How does a binder grip a surface that combines an exposed strand edge with a helical face of mixed greasy and charged side chains? The strand offers backbone hydrogen bonds, while the helical face offers both packing and charge pairing, and every polar group that is buried gives up its water. The target here is the ribosomal processing cysteine protease Prp from Acholeplasmataceae, and the binder is a nanobody. All structures and effects on binding are computed estimates, presumably reasonable but not measured.

Target sequence: MIQYRFHKDNGTIQNVHVEGHALFGAHGTDIVCSAVSTALIMTANAIEILGFKKQFKVKIESGFFELNVIKSNDTIEGLLKNLEYTMNELETQYKTYIKNQKEG

Starting nanobody: DVQLVESGGGLVQPGGSLRLSCAASGFTFSDYAMGWFRQAPGKEREFIGAISDIGGILYYAVSEKGRFTISRDNSKNTLYLQMNSLRPEDTAVYYCAAIKGIVLLGFTEERIDYWGQGTLVTVSS

The predicted pose of the binder on its target:
Amino acid sequence: MIQYRFHKDNGTIQNVHVEGHALFGAHGTDIVCSAVSTALIMTANAIEILGFKKQFKVKIESGFFELNVIKSNDTIEGLLKNLEYTMNELETQYKTYIKNQKEG
Amino acid sequence: DVQLVESGGGLVQPGGSLRLSCAASGFTFSDYAMGWFRQAPGKEREFIGAISDIGGILYYAVSEKGRFTISRDNSKNTLYLQMNSLRPEDTAVYYCAAIKGIVLLGFTEERIDYWGQGTLVTVSS
């Protein structure tokens, strides 16, 4: 089970937390974890490539991804909203594997 | 001529700590993601973790469970590995590695552009 949360302050995404036993694992048979892992890494890399490296931090460990926004802007927010949209669509397609933890 | 030179290895007691350094030269350090690997005697080299080119993304292997911390200082062209709560199973040669590109699942081991010479860490009473 992958669990994800987007924490917002006044409508602006400030923190993304994703966890799951096989998240960032080496298993080629875990298509759902691979899709989630790619979306997370792609989003983090896009923020860096577009020039906002000092405005966020990411930590990735076995089964764990956390992104913290230090200083937001329209580009960072747009990328994070696209990530939220993507995670919500994956949850719909893989309801037994992905859960939005809106309340914790 | 690219060089990655690890240092800070040595003999340490179980439960102890070590800080490894990897000094880089001959390439633009800030363009490369950096990582740490280790190889215990008779074992395959295993991935420890990686840090993105400016340090905003940290990625750790499953087995470390928070005991190790990777950092870098681009002004000094240096990569670091802080190892805490060391165990005899951590005895290995530790290598730094440089990778150009994005860190994705399944390519880090085969995609290394440059390897260091290694530094020996021995955890023993």

Numbering is sequential along each chain and follows no antibody scheme. The binder's CDR2 and adjoining framework run beside the target strand, with binder G56, L58 and Y60 forming backbone hydrogen bonds to target V58 and I60. In CDR3, I102 and L104 rest on the helical target residues N45 and I41, respectively. This nanobody is our first baseline, meaning the best design so far, and each mutation is made in the current baseline.

We begin with I54L in CDR2, where the isoleucine lies against target K53. If this mutation were made, binding would probably be compromised, according to the prediction. The variant has no reliable bound position. Since the two side chains are isomers, the placement of the branch may matter here.

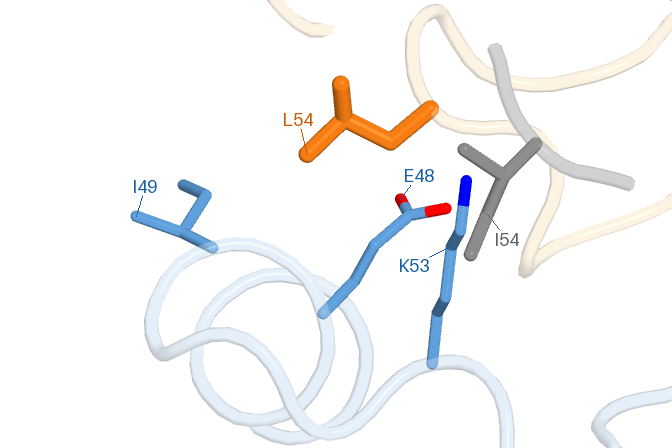
I54L near target E48, I49 and K53, with the old side chain in gray, the new one in orange and target residues in blue. In every panel, a dashed line is a polar contact in that particular model; the text goes by what most predictions agree on, which may be fewer bonds.

Y59Q replaces a CDR2 tyrosine that rests on target I60. Against the target, this variant is predicted to perform worse than the baseline. Its contacts are uncertain, but a flexible amide is probably a poor substitute for a broad ring against a hydrophobic side chain.

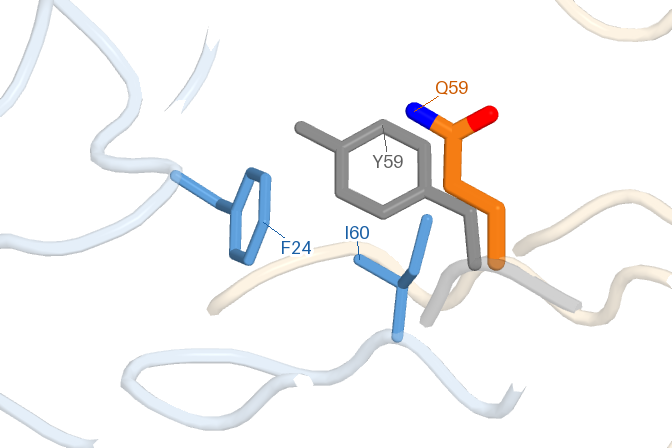
Y59Q with target F24 and I60.

L105D changes a CDR3 leucine that has no consistent target contact in the baseline. Of the two designs, the variant is the weaker predicted binder. It cannot be placed with confidence, and no lost leucine contact explains the result. The added negative charge may be unwelcome.

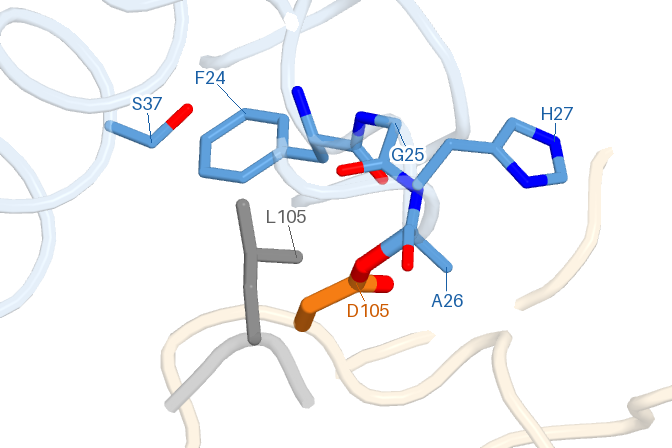
L105D with target F24, G25, A26, H27 and S37.

I102E puts a carboxylate where the CDR3 isoleucine meets target N45. With this mutation, we expect binding to suffer. No dependable pose emerges, though the cost of burying a charge, perhaps close to target E48, is a plausible cause.

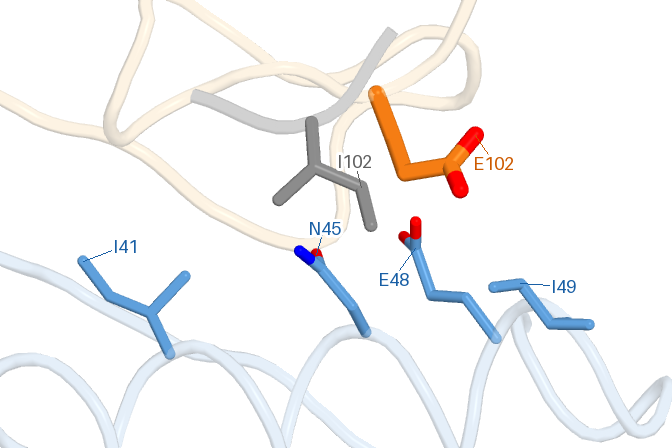
I102E overlaid on the baseline pose, with target I41, N45, E48 and I49.

I57V shortens a CDR2 side chain that sits on target V58. This variant performs better than the baseline in the prediction. Valine keeps that contact and adds target F56, while binder I102 now reaches target I49. The smaller branched residue may let both loops settle more closely. I57V is carried forward.

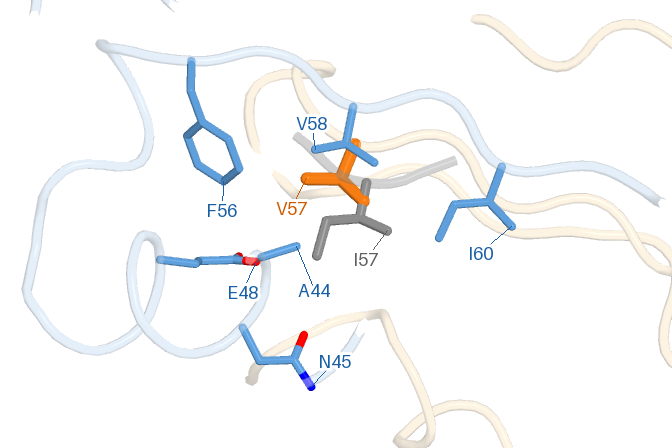
I57V with target A44, N45, E48, F56, V58 and I60.

I54D alters an isoleucine that, in the new baseline, touches both target K53 and K54. The variant is modelled as much the weaker binder, and its placement is unresolved. An acid beside two lysines looks attractive, but lysine also has a long hydrocarbon stem. Taken with I54L, this suggests that the site favors isoleucine's particular nonpolar shape.

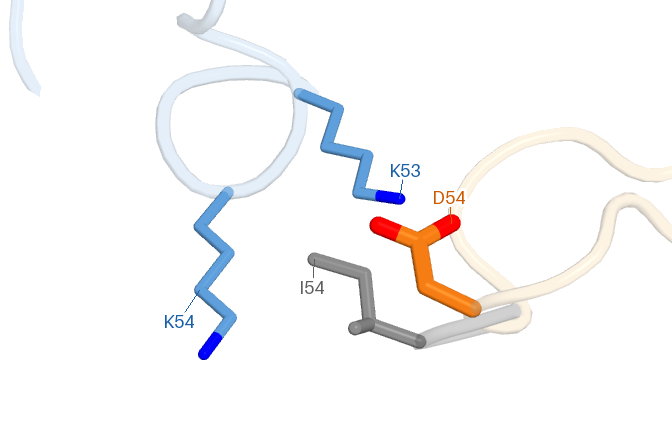
I54D with target K53 and K54.

L58Y changes a CDR2 residue whose backbone pairs with target V58 and I60 and whose side chain leans on target K59. If it were made, binding would be expected to fall sharply. The model finds no convincing arrangement, possibly because the ring is too bulky to fit beside the paired strands.

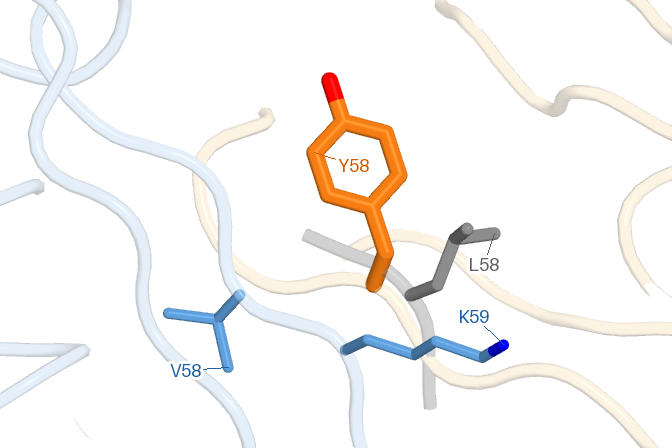
L58Y with target V58 and K59.

Y59D exchanges the ring on target I60 for a short acid. The variant is predicted to perform far worse than the baseline, with no trustworthy pose. Both polar replacements of this tyrosine lose ground, which suggests that target I60 needs nonpolar cover.

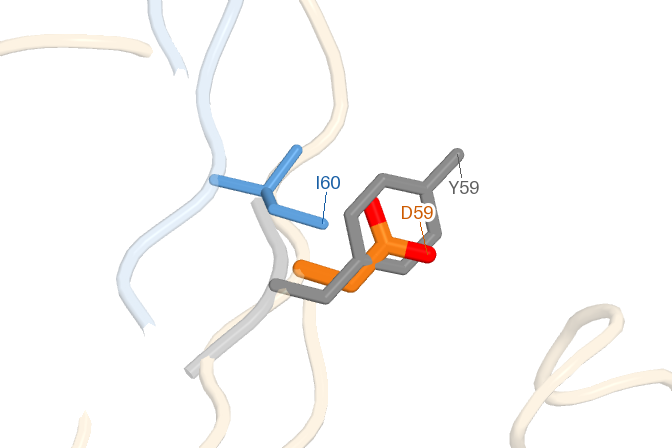
Y59D overlaid on the baseline pose, with target I60.

D53L removes a CDR2 aspartate that lies against target K53 and forms a salt bridge with it, but also sits near the like charge of target E48. The variant is by far the weaker predicted binder. Its contacts cannot be assigned. Any relief from repulsion seems outweighed by placing a larger, nonpolar group between charged residues.

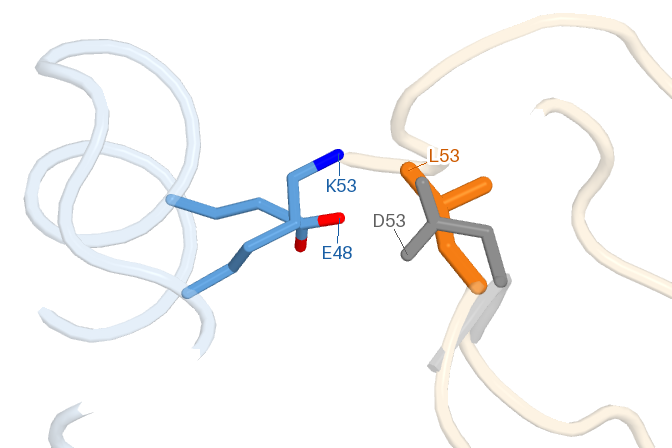
D53L overlaid on the baseline pose, with target E48 and K53.

G56N adds a side chain to a CDR2 glycine that contributes a backbone hydrogen bond to target V58. With this mutation, binding is predicted to improve. Asparagine preserves that bond, rests against target K53 and hydrogen bonds to the lysine's backbone. These additions probably anchor the end of the paired strand, and G56N joins I57V in the baseline.

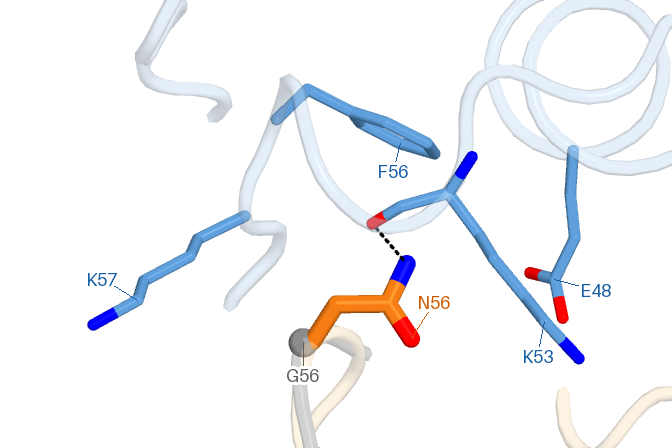
G56N with target E48, K53, F56 and K57.

L105G strips away a side chain that by now touches target I41. The variant performs on par with the baseline in the model. Glycine makes no lasting contact, so the leucine's packing seems to contribute little. The baseline keeps L105.

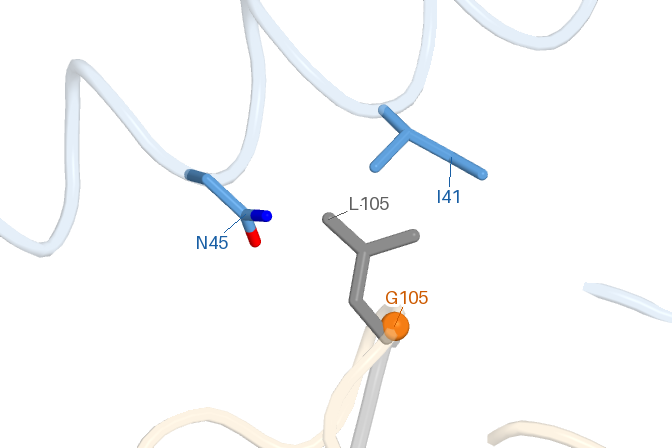
L105G with target I41 and N45.

L58A trims the strand-pairing leucine that lies along target K59. The variant is the weaker binder by prediction. Its backbone bonds to target V58 and I60 survive, but the K59 contact goes. Alongside L58Y, this suggests that the position needs enough side chain to reach the lysine without the bulk of a ring.

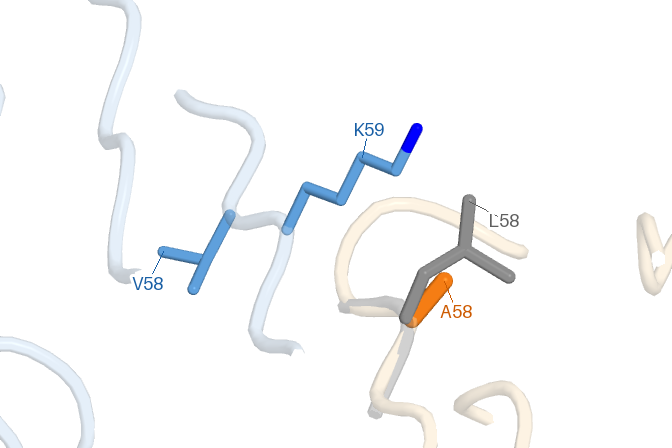
L58A with target V58 and K59.

I102L moves the branch of the side chain that contacts target N45 and I49. If it were made, we would expect tighter binding. Leucine retains both contacts and adds target E48, so its shape probably follows the helix surface better. The baseline becomes G56N+I57V+I102L.

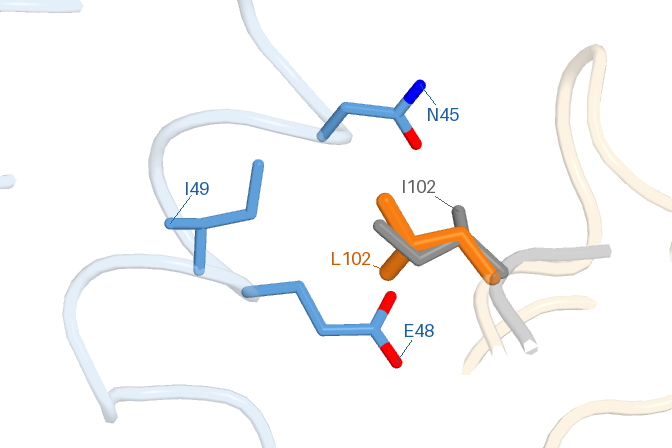
I102L with target N45, E48 and I49.

L102Q puts an amide in place of that leucine on target N45, E48 and I49. Its computed performance is worse than the baseline's. Glutamine only grazes these residues. Binder L104 and L105 also lose their hold on target I41, and L104 loses its backbone hydrogen bond to target N45. Good packing at binder position 102 appears to seat the neighboring part of CDR3.

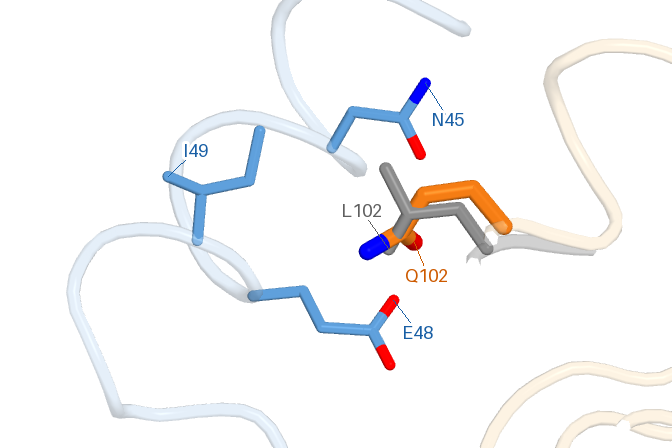
L102Q with target N45, E48 and I49.

V57G removes the side chain resting on target V58. This variant is predicted to be the much weaker binder. Glycine hardly reaches V58, and binder L58 comes away from target K59. Binder L104 gains packing against target N45 but loses its backbone bond there and its contact with target I60. An unfilled space and a looser backbone probably disturb both loops.

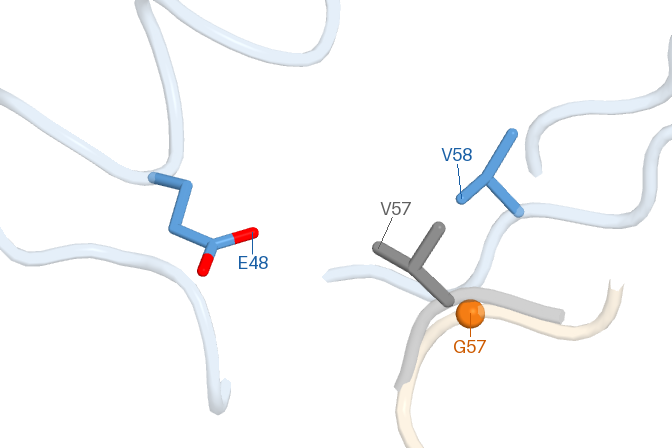
V57G with target E48 and V58.

D53Y puts an aromatic ring where the aspartate pairs with target K53 near target E48. Were it made, predicted binding would be severely compromised. Tyrosine merely brushes both residues, and binder L58 loses its contact with target K59. As with leucine, a larger side chain seems to fit poorly here.

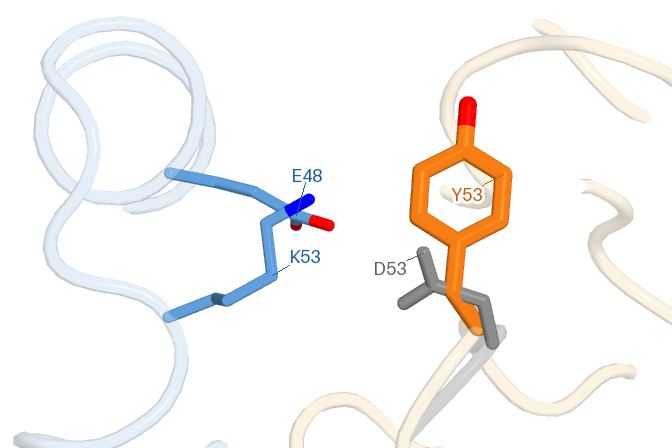
D53Y with target E48 and K53.

L102A cuts the leucine spanning target N45, E48 and I49 back to a methyl group. The variant falls below the baseline in predicted performance. Alanine holds no stable contact, and both the backbone bond from binder L104 to target N45 and the contact of binder L105 with target I41 disappear. Binder N56 gains a hydrogen bond to target E48, and binder D53 no longer sits close to that acid, but this apparently cannot repay the lost packing.

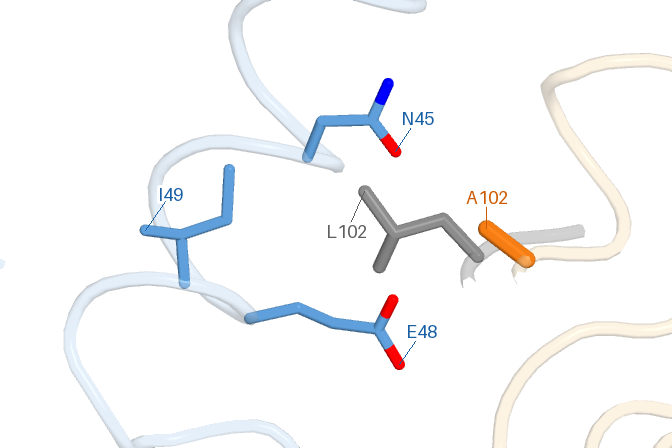
L102A with target N45, E48 and I49.

D53S offers a small hydroxyl in place of the charge that attracts target K53 and repels target E48. The variant is modelled as neither appreciably stronger nor weaker. Serine hydrogen bonds to K53, so losing the salt bridge and losing the repulsion may roughly cancel. A small polar group seems sufficient, and the baseline keeps D53.

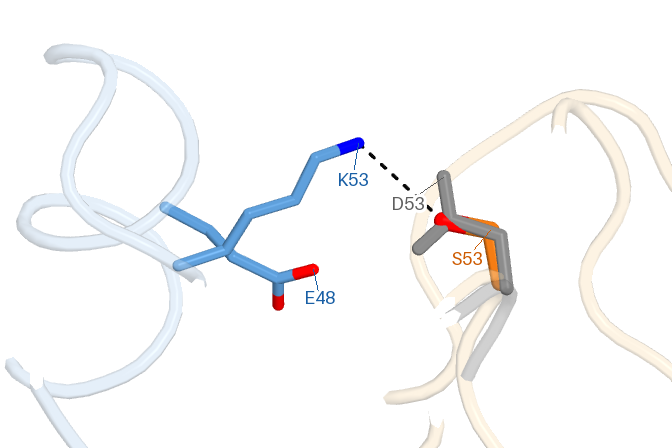
D53S with target E48 and K53.

L105H substitutes an imidazole ring for the leucine side chain on target I41. With this mutation, binding is expected to stay about the same. Histidine also lies against I41, but since glycine does as well without that contact, the position is probably just permissive. L105 stays.

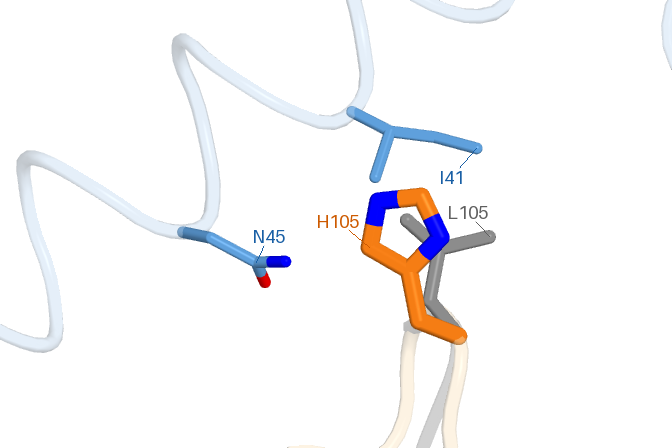
L105H with target I41 and N45.

The best design overall is G56N+I57V+I102L. It is predicted to bind far better than the starting nanobody, with moderate confidence in the modelled interface.

Final nanobody: DVQLVESGGGLVQPGGSLRLSCAASGFTFSDYAMGWFRQAPGKEREFIGAISDIGNVLYYAVSEKGRFTISRDNSKNTLYLQMNSLRPEDTAVYYCAAIKGLVLLGFTEERIDYWGQGTLVTVSS

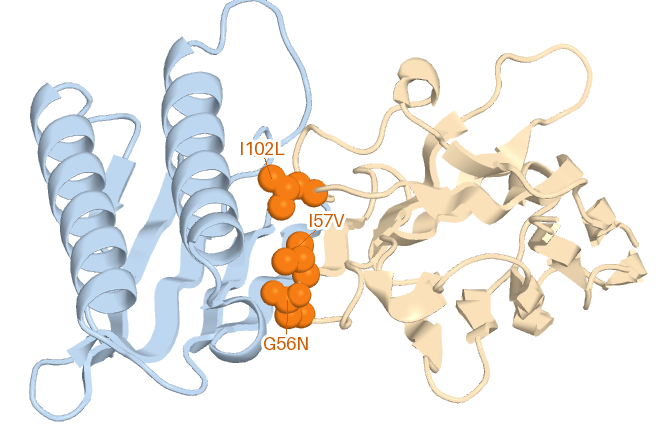
The whole final complex, with the target in pale blue, the binder in pale orange and the side chains of G56N+I57V+I102L as orange spheres.

What does this target want from a binder? Along its strand, the predictions favor backbone pairing from binder positions 56, 58 and 60, supported by well-fitted side chains. That means asparagine at 56 to reach the backbone of target K53, compact valine at 57 on target V58, leucine at 58 along target K59, and tyrosine at 59 over target I60. Beside target K53, they favor a small polar residue at binder position 53, either aspartate or serine, and isoleucine at 54.

On the helical face, the predictions favor leucine at binder position 102 across target N45, E48 and I49. Binder L104 links target I41 and I60, although no mutation tests it. Binder position 105 accepts leucine, glycine or histidine. The choices they disfavor in the binder are acids at 54, 59, 102 and 105, leucine at 54, bulky residues at 53, tyrosine at 58, glutamine at 59 or 102, and side chains too small to pack at 57, 58 or 102.